A nanobody against a cupin domain-containing protein from Comamonas

Sequence of the target cupin: MEETELNQSQDFIEAAAVPLRTKPSKYPKIFAQRMTGRDKQPIGYLLGITHFGVKLTTIHPGSISALHHQHTLQDDLIYVLEGEFTHYTGTQKHIFKSGMRAGFRAGGQAYHLRNFSESDATYIEIGNRIDGHAVIYLEDDLVALMDADGKWSFEQKNGQPY

Starting nanobody, numbered sequentially along the chain: QVQLVESGGGLVRTGGSLRLSCAASGSVDSSSVWKWYRQAPGLQREWIATIYKRRPIKYASSVEGRFTGSRENEETVYLYLNNLEPEDTAVYYCEVVDLSRKEEYWGQGTQVTVSS

Here is the predicted structure of the unmutated complex.
């Protein structure tokens, strides 16, 4: 797969024409099913970019971007392309509209977005990849860990696997 | 302010069918998003289906092809359960995400029991 994608990658592509990600979620099922109603298009990967992630994400009405979470080592940037989100950070919320941007630095407050509008809303998400990075989920017994190969694993906060 | 009431559960033999309903006690935004879940004894709550106004209904793989959701009107949704198996025994819950109020409401559930 990776060799085939490298042989077919291009320096540019229209974002809306990028196929939806077809691989199933790697989250434990009890968490993955709480994040239904989102579609992701792995723009950076298909362009051959591997040192950081670039995704176009579409959030359907009533759905969330992710469980409420914070980053330990990686920075993340979200740029809203179309529509409106309610942005939750810590105990505060704000309205994010098309053209607005948010940065989520390593060690910063937990966050997620929710689409309370009647239409799909989209954003570009950019995040770097760092060995040993963890995502801590504020309200859930879940930790996501990134290894040296850029692969995720998932554990309970006491370190036990799921 | 809004209360959801599930109904239509009961005892059914393997291979049987049921229709569950979820009715709101008051006005809910016409574009609101409805979801069905179930919880078997000793297990965690499992998402089953999401019913949109303007998008195709989405189902969990465990029930796709056997369960069918529908929207009756702005205040009532259904879940048709077909070809039931003992593993489908659970309390079934509905949720509505009221887009205009930016709130979500849950019902108290209806029991479905599938005997062998």
């Amino acid at each position: 797969m990776e060799e085939t994608e490298l042989n077919q990658s291009q320096d540019f592509i229209e974002a809306a024409a990028v196929p939806l990600r077809t691989k199933p979620s790697k989250y434990p099922k009890i968490f993955a099913q709480r994040m239904t109603g989102r579609d992701k298009q792995p723009i950076g990967y298909l362009l051959g970019i591997t040192h950081f992630g670039v995704k176009l994400t579409t959030i359907h009405p009533g759905s969330i971007s992710a469980l409420h979470h914070q980053h330990t080592l990686q920075d993340d940037l979200i740029y809203v392309l179309e529509g409106e989100f309610t942005h939750y950070t810590g105990t505060q919320k704000h309205i994010f509209k098309s053209g607005m941007r948010a940065g989520f630095r390593a060690g910063g407050q937990a966050y997620h977005l929710r689409n309370f509008s009647e239409s799909d809303a989209t954003y570009i998400e950019i995040g770097n990849r760092i060995d040993g990075h963890a995502v801590i989920y504020l309200e859930d017994d879940l930790v996501a860990l990134m290894d040296a190969d850029g692969k995720w694993s998932f554990e309970q906060k006491n370190g036990q696997p799921y | 302010q809004v209360q959801l009431v599930e109904s239509g559960g009961g005892l059914v033999r393997t291979g049987g069918s049921l229709r569950l309903s979820c009715a709101a006690s008051g006005s809910v935004d016409s574009s609101s998003v409805w979801k069905w879940y179930r919880q078997a004894p000793g297990l965690q709550r499992e998402w089953i289906a999401t019913i949109y106004k303007r998008r195709p209904i989405k189902y969990a793989s465990s029930v796709e092809g056997r369960f069918t959701g529908s929207r009756e009107n702005e205040e009532t949704v259904y879940l048709y359960l077909n070809n039931l198996e003992p593993e489908d025994t659970a309390v079934y819950y509905c949720e509505v995400v009221d887009l205009s109020r930016k709130e979500e409401y849950w019902g108290q559930g209806t029991q479905v029991t599938v005997s062998s």

All structures and binding outcomes here are computed predictions, not laboratory measurements.

The first round changed leucine 99 to valine, and predicted affinity decreased sharply. In the binder's CDR3, Leu99 had rested against Phe116 and Glu118 of a target loop, whereas the variant could not be placed reliably. Valine is shorter and branches nearer the backbone, so it may have lacked the necessary reach. The starting design remained the running best.

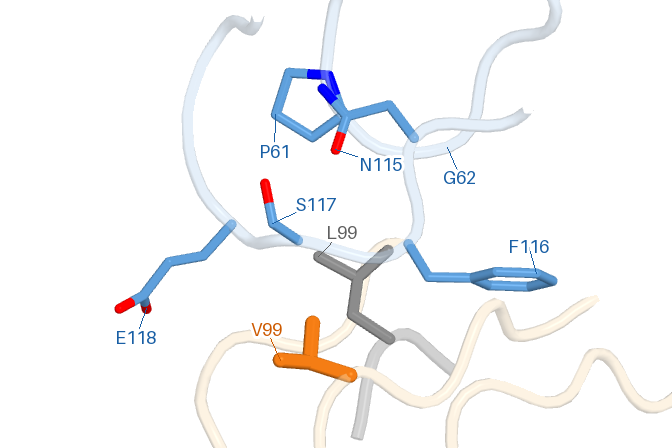
Leucine 99 to valine near Phe116 and Glu118, with the old side chain gray, the new one orange and target residues blue. Each close-up shows one of several predicted models, with close polar atoms joined by dashes; only those that persist from model to model count as bonds in the text.

Swapping lysine 35 to threonine in CDR1 was predicted to weaken binding, and was not kept. The lysine had only grazed the target's Gly62, and the variant's position was uncertain, so the contacts did not explain the loss.

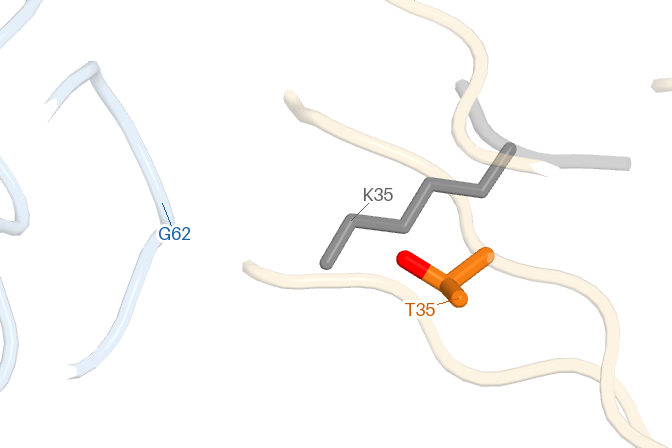
Lysine 35 to threonine beside the target's Gly62.

Valine 33 to tyrosine, together with lysine 58 to asparagine, was predicted to be severely damaging. Val33 in CDR1 had lain against the target's Pro61, while Lys58 in CDR2 had brushed the target's Gly37. No dependable complex emerged, and the pair was dropped. A bulky aromatic ring might have crowded Pro61, but the two effects could not be separated.

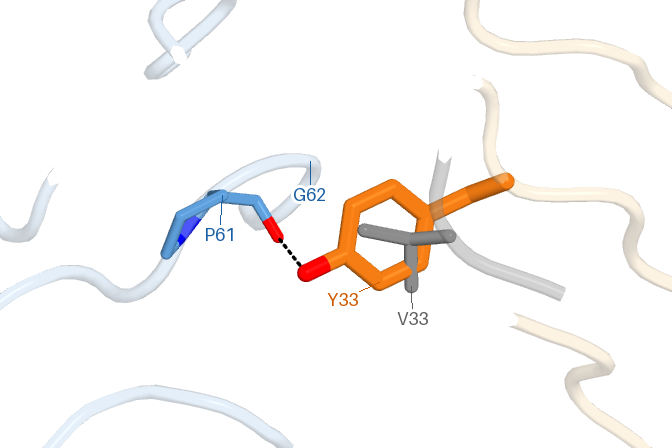
Valine 33 to tyrosine near the target's Pro61 and Gly62.

With arginine 55 changed to alanine, predicted affinity fell steeply. This CDR2 arginine had lain against the target's His60, hydrogen-bonded to it and formed a salt bridge with the target's Asp120. Alanine's methyl group offers neither the length nor the polar end for that work, which probably explains why the variant found no clear binding position. Arginine stayed.

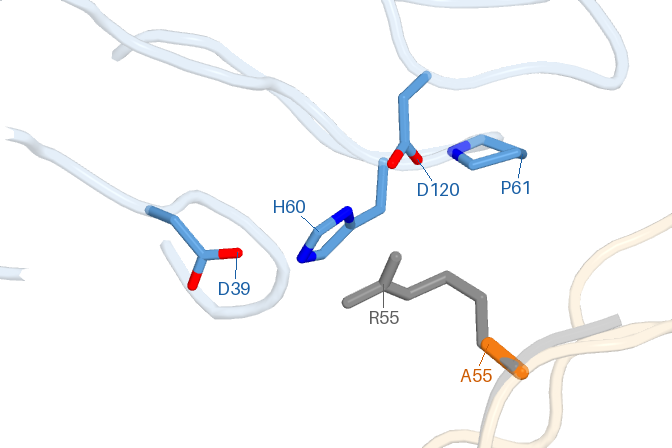
Arginine 55 to alanine, overlaid on the earlier design's pose, near the target's Asp39, His60 and Asp120.

The swap of serine 31 to aspartate was predicted to impair binding and was discarded. In CDR1, the serine had touched the target's Glu118 and hydrogen-bonded to it. The variant's placement was unreliable, but repulsion was a plausible cause, since a hydroxyl can donate a hydrogen bond to glutamate whereas aspartate presents a like charge.

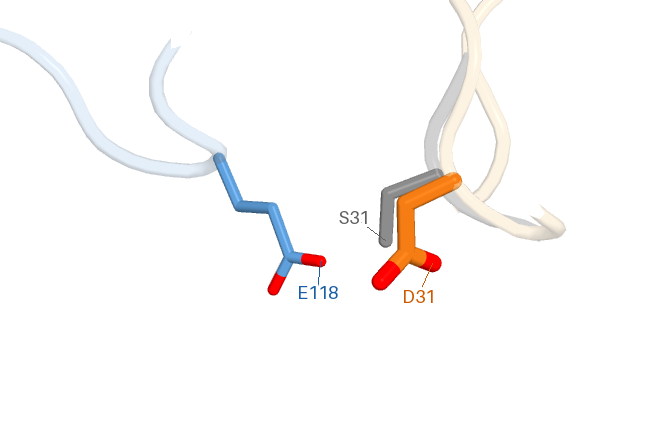
Serine 31 to aspartate beside the target's Glu118.

The next round combined valine 33 to leucine with arginine 55 to phenylalanine, and was predicted to weaken binding greatly. Leucine added bulk against the target's Pro61, while phenylalanine could supply neither the hydrogen bond to its His60 nor the salt bridge to its Asp120. Either swap could have been responsible for the poorly defined complex, and neither was retained.

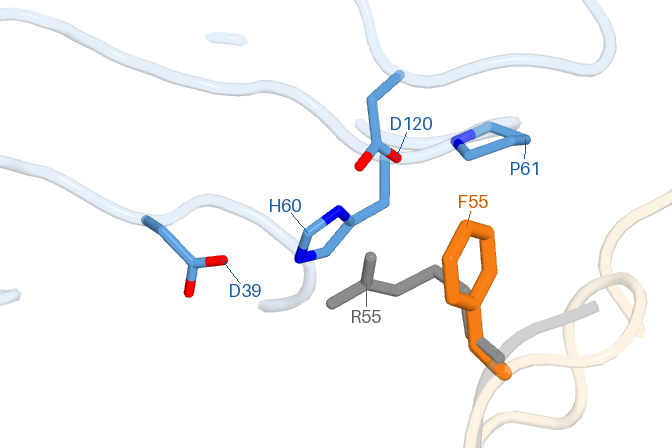
Arginine 55 to phenylalanine, overlaid on the earlier design's pose, near the target's Asp39, His60 and Asp120.

Changing valine 33 to proline was predicted to improve binding, and this variant became the running best. Like valine, proline sat against the target's Pro61, so a new partner did not account for the gain. Its compact nonpolar ring may have fitted better, or its restricted backbone may have steadied CDR1. In this model the binder's Arg55 also formed a salt bridge with the target's Asp39.

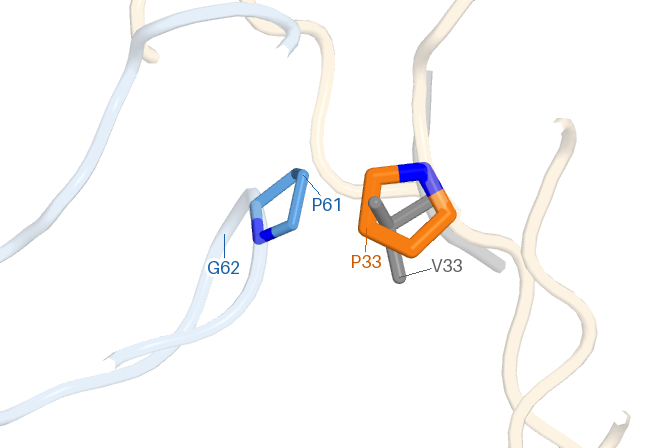
Valine 33 to proline near the target's Pro61 and Gly62.

On that background, tyrosine 52 to methionine brought a large decrease in predicted affinity. The CDR2 tyrosine had rested on the target's His60, but methionine settled against the neighboring Pro61 instead. A flat aromatic ring suits the face of a histidine, and a flexible chain was apparently a poor substitute. Tyrosine was retained.

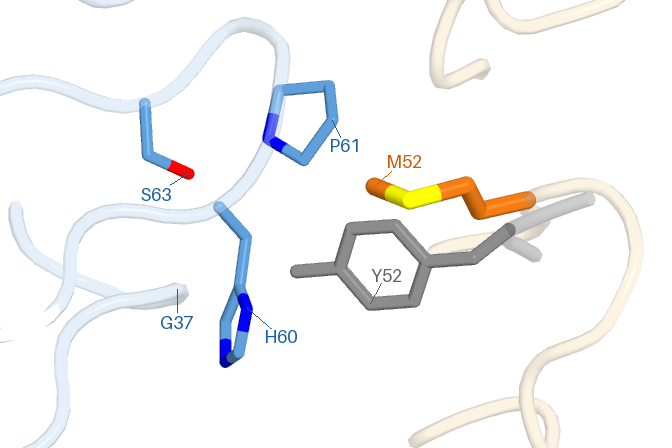
Tyrosine 52 to methionine near the target's His60 and Pro61.

Serine 31 to aspartate, now tried alongside Pro33, was again predicted to be damaging and was set aside. This time the model showed the aspartate lying against the target's Glu118, with the serine's hydrogen bond gone and the negative charges close together. That supported repulsion as the explanation in both rounds.

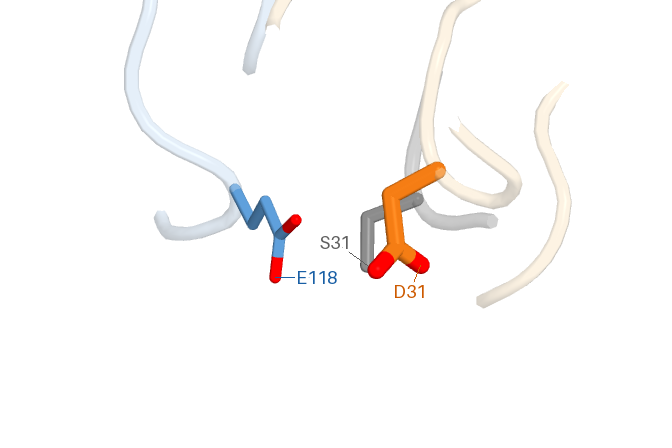
Serine 31 to aspartate next to the target's Glu118.

Pairing arginine 55 to asparagine with glutamate 104 to arginine was predicted to impair binding severely. The first swap removed the charge that had engaged the target's Asp39 and Asp120. The second reversed a charge in CDR3, where Glu104 had formed a salt bridge with the target's Arg114. Both plausibly contributed, though the model gave no trustworthy arrangement to inspect. The running best stood.

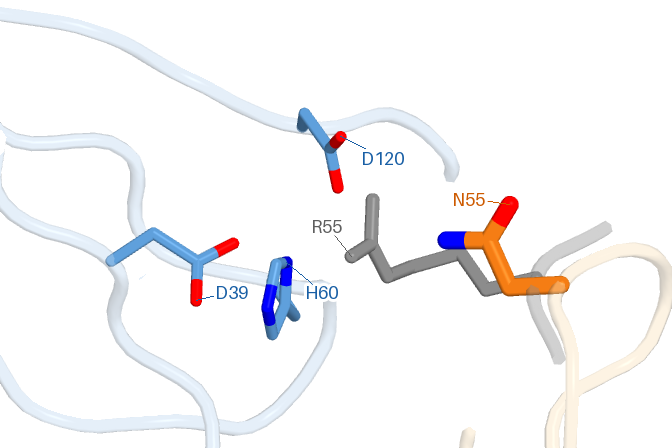
Arginine 55 to asparagine, overlaid on the earlier design's pose, near the target's Asp39, His60 and Asp120.

Aspartate 29 to lysine, combined with arginine 55 to asparagine, was predicted to be tolerated, with essentially no change in affinity. Asp29 in CDR1 had lacked a consistent partner, whereas lysine reached the target's Glu118 and formed a salt bridge. Asn55 gave up arginine's salt bridges and its hydrogen bond to the target's His60, but still touched that ring and hydrogen-bonded to the target's Asp120. The binder's Lys58 also gained a hydrogen bond to the backbone of the target's Thr36. Gains may have offset losses, showing that Arg55 was not indispensable in every setting. The pair was not carried forward.

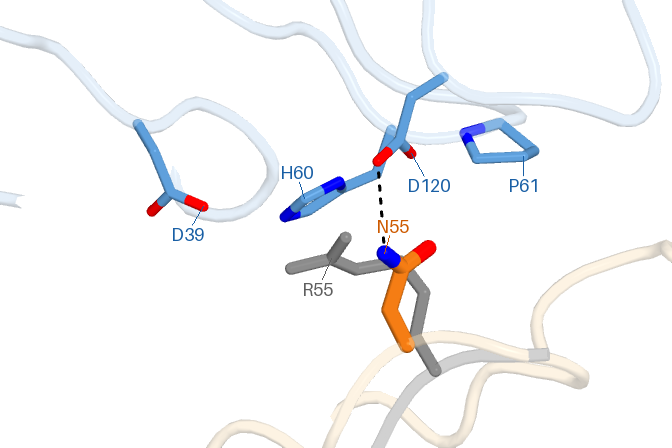
Arginine 55 to asparagine near the target's Asp39, His60 and Asp120.

When valine 97 to isoleucine accompanied leucine 99 to alanine, predicted affinity dropped substantially. These CDR3 residues had shared the target's Phe116, with Val97 also touching its Gly62, and Leu99 its Pro61 and Glu118. The variant had no well-defined fit and was abandoned. Lost nonpolar contact at position 99 would agree with the earlier valine result, although the larger isoleucine could also have interfered.

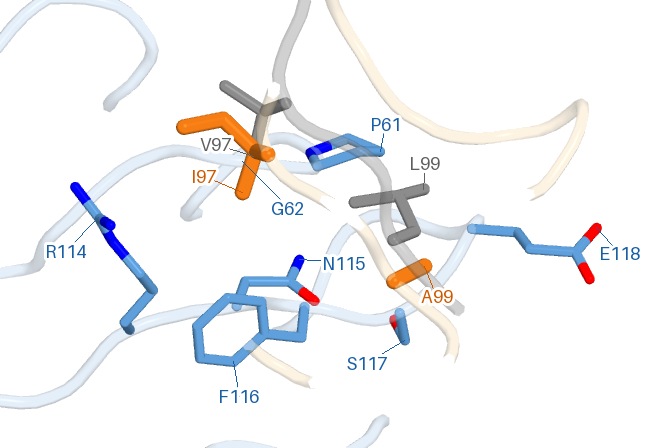
Valine 97 to isoleucine and leucine 99 to alanine near the target's Pro61, Gly62, Phe116 and Glu118.

Proline 33 to serine was predicted to weaken binding markedly, so proline stayed. The ring had nestled against the target's Pro61, and without it the binder's placement became doubtful. Serine is small, polar and more flexible. Since valine had also served here, the loss of a compact nonpolar surface seemed the simplest explanation.

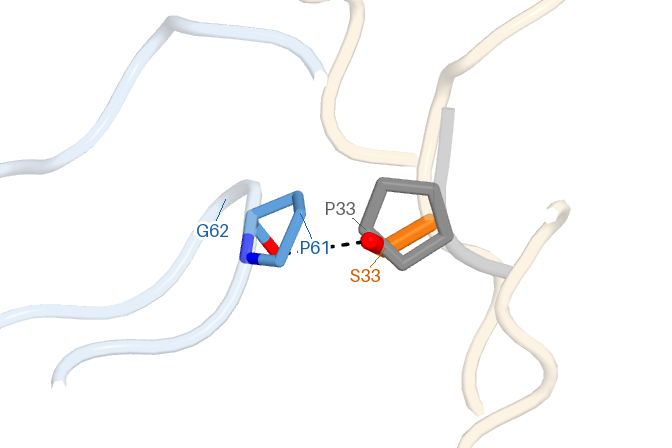
Proline 33 to serine near the target's Pro61 and Gly62.

The swap of aspartate 29 to serine was predicted to strengthen binding and gave a new running best. Where aspartate had made no lasting contact, serine hydrogen-bonded to the target's Glu118, and the binder's Lys58 again reached the backbone of the target's Thr36. In the starting model Asp29 had sat near Glu118, so removing its negative charge may have mattered as much as adding a hydroxyl.

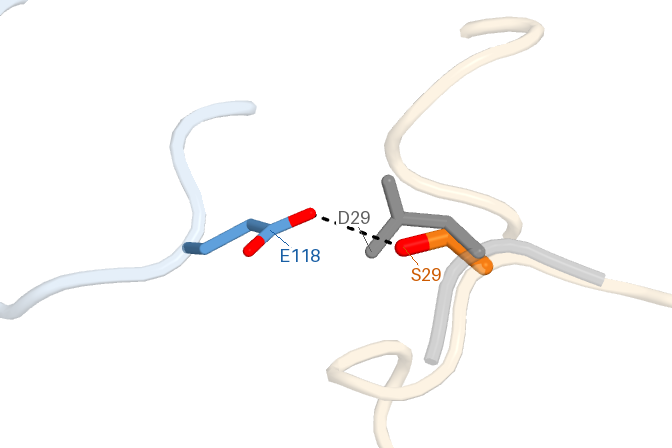
Aspartate 29 to serine beside the target's Glu118.

Serine 31 to glycine and glutamate 104 to aspartate together increased predicted affinity, and both joined Ser29 and Pro33 in the running best. Ser31 had by then only leaned on the target's Glu118, without a hydrogen bond, and glycine made faint contact with that residue and the target's Pro61. Asp104 preserved the salt bridge to the target's Arg114 with a shorter side chain. Glycine may have let CDR1 relax, or aspartate may have held the charge more firmly in place, but the contacts did not reveal which swap helped.

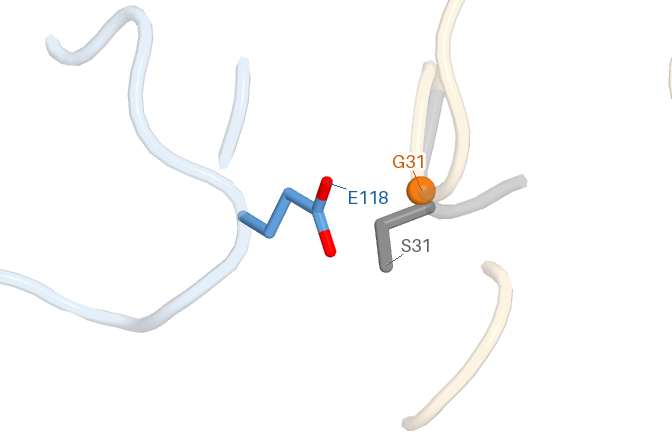
Serine 31 to glycine beside the target's Glu118.

A round joining arginine 55 to threonine with leucine 99 to asparagine was predicted to be highly damaging. Threonine lacked the length and charge with which arginine had engaged the target's Asp39, His60 and Asp120. Asparagine put a polar amide where leucine had covered the target's Pro61, Phe116 and Glu118. With both patches altered and no convincing complex, the loss could not be apportioned, and neither swap was kept.

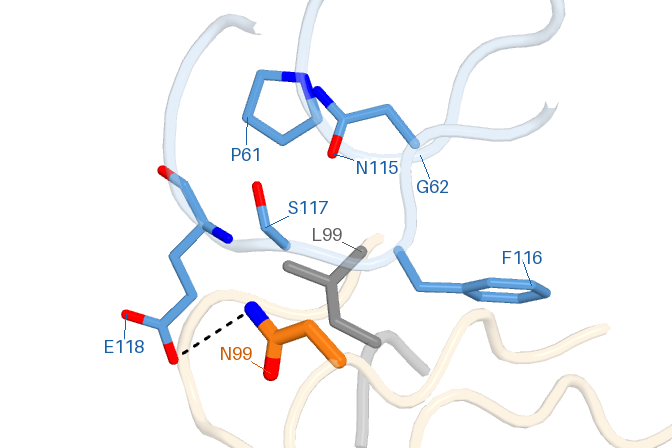
Leucine 99 to asparagine near the target's Pro61, Phe116 and Glu118.

Predicted affinity decreased on changing arginine 55 to tyrosine, leaving the running best as it was. Tyrosine lay against the target's Pro61 and Asp120 and hydrogen-bonded to the backbone of the latter, but it lost the His60 contacts and the salt bridges to Asp39 and Asp120. A neutral ring seemed to replace only part of what arginine had supplied.

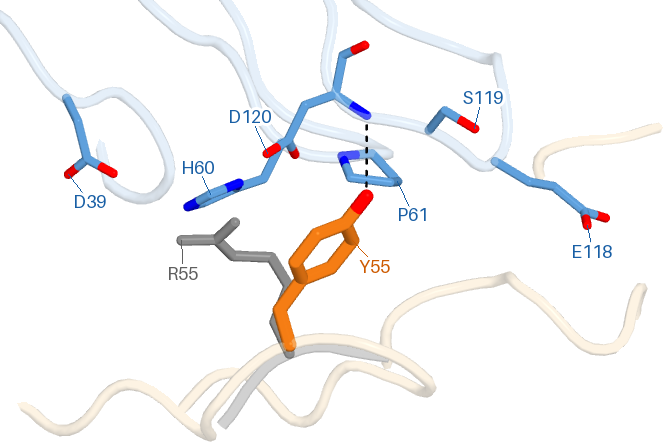
Arginine 55 to tyrosine near the target's Asp39, His60, Pro61 and Asp120.

The best design overall carried aspartate 29 to serine, serine 31 to glycine, valine 33 to proline and glutamate 104 to aspartate. It was predicted to bind far more strongly than the starting nanobody, although its modelled interface was only moderately certain.

Its sequence: QVQLVESGGGLVRTGGSLRLSCAASGSVSSGSPWKWYRQAPGLQREWIATIYKRRPIKYASSVEGRFTGSRENEETVYLYLNNLEPEDTAVYYCEVVDLSRKEDYWGQGTQVTVSS

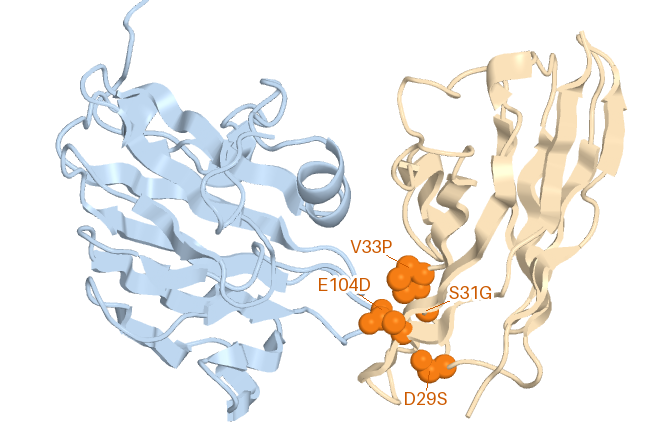
The whole final complex, with the target pale blue, the binder pale orange and the side chains that differ from the start as orange spheres.

Against this target, the predictions favored nonpolar contacts flanked by complementary charges. Binder position 33 did best with a compact proline against the target's Pro61, and position 52 with an aromatic tyrosine on the target's His60. The binder's Val97 and Leu99 covered the target's Phe116, and every variant with a shorter or polar residue at 99 was predicted to bind much more weakly. Around these contacts, the preferred residues were arginine at 55, facing the target's Asp39, His60 and Asp120, and an acid at 104, facing its Arg114.

Other contacts in the final model were never tested by a single swap. The binder's Arg54 paired with the target's Glu118, Lys58 hydrogen-bonded to the backbone of the target's Thr36, and Lys102 met the target's Thr86 and Phe116. Framework residues 44 to 47 lay along the target's helix at Lys29, Ile30 and Gln33.

The predictions also favored small, uncharged residues at binder positions 29 and 31, where Ser29 helped even though its hydrogen bond did not persist in the final model. They argued against negative charges near the target's Glu118, serine at binder position 33, methionine at 52, threonine in place of Lys35, and giving up Arg55 without a compensating contact elsewhere.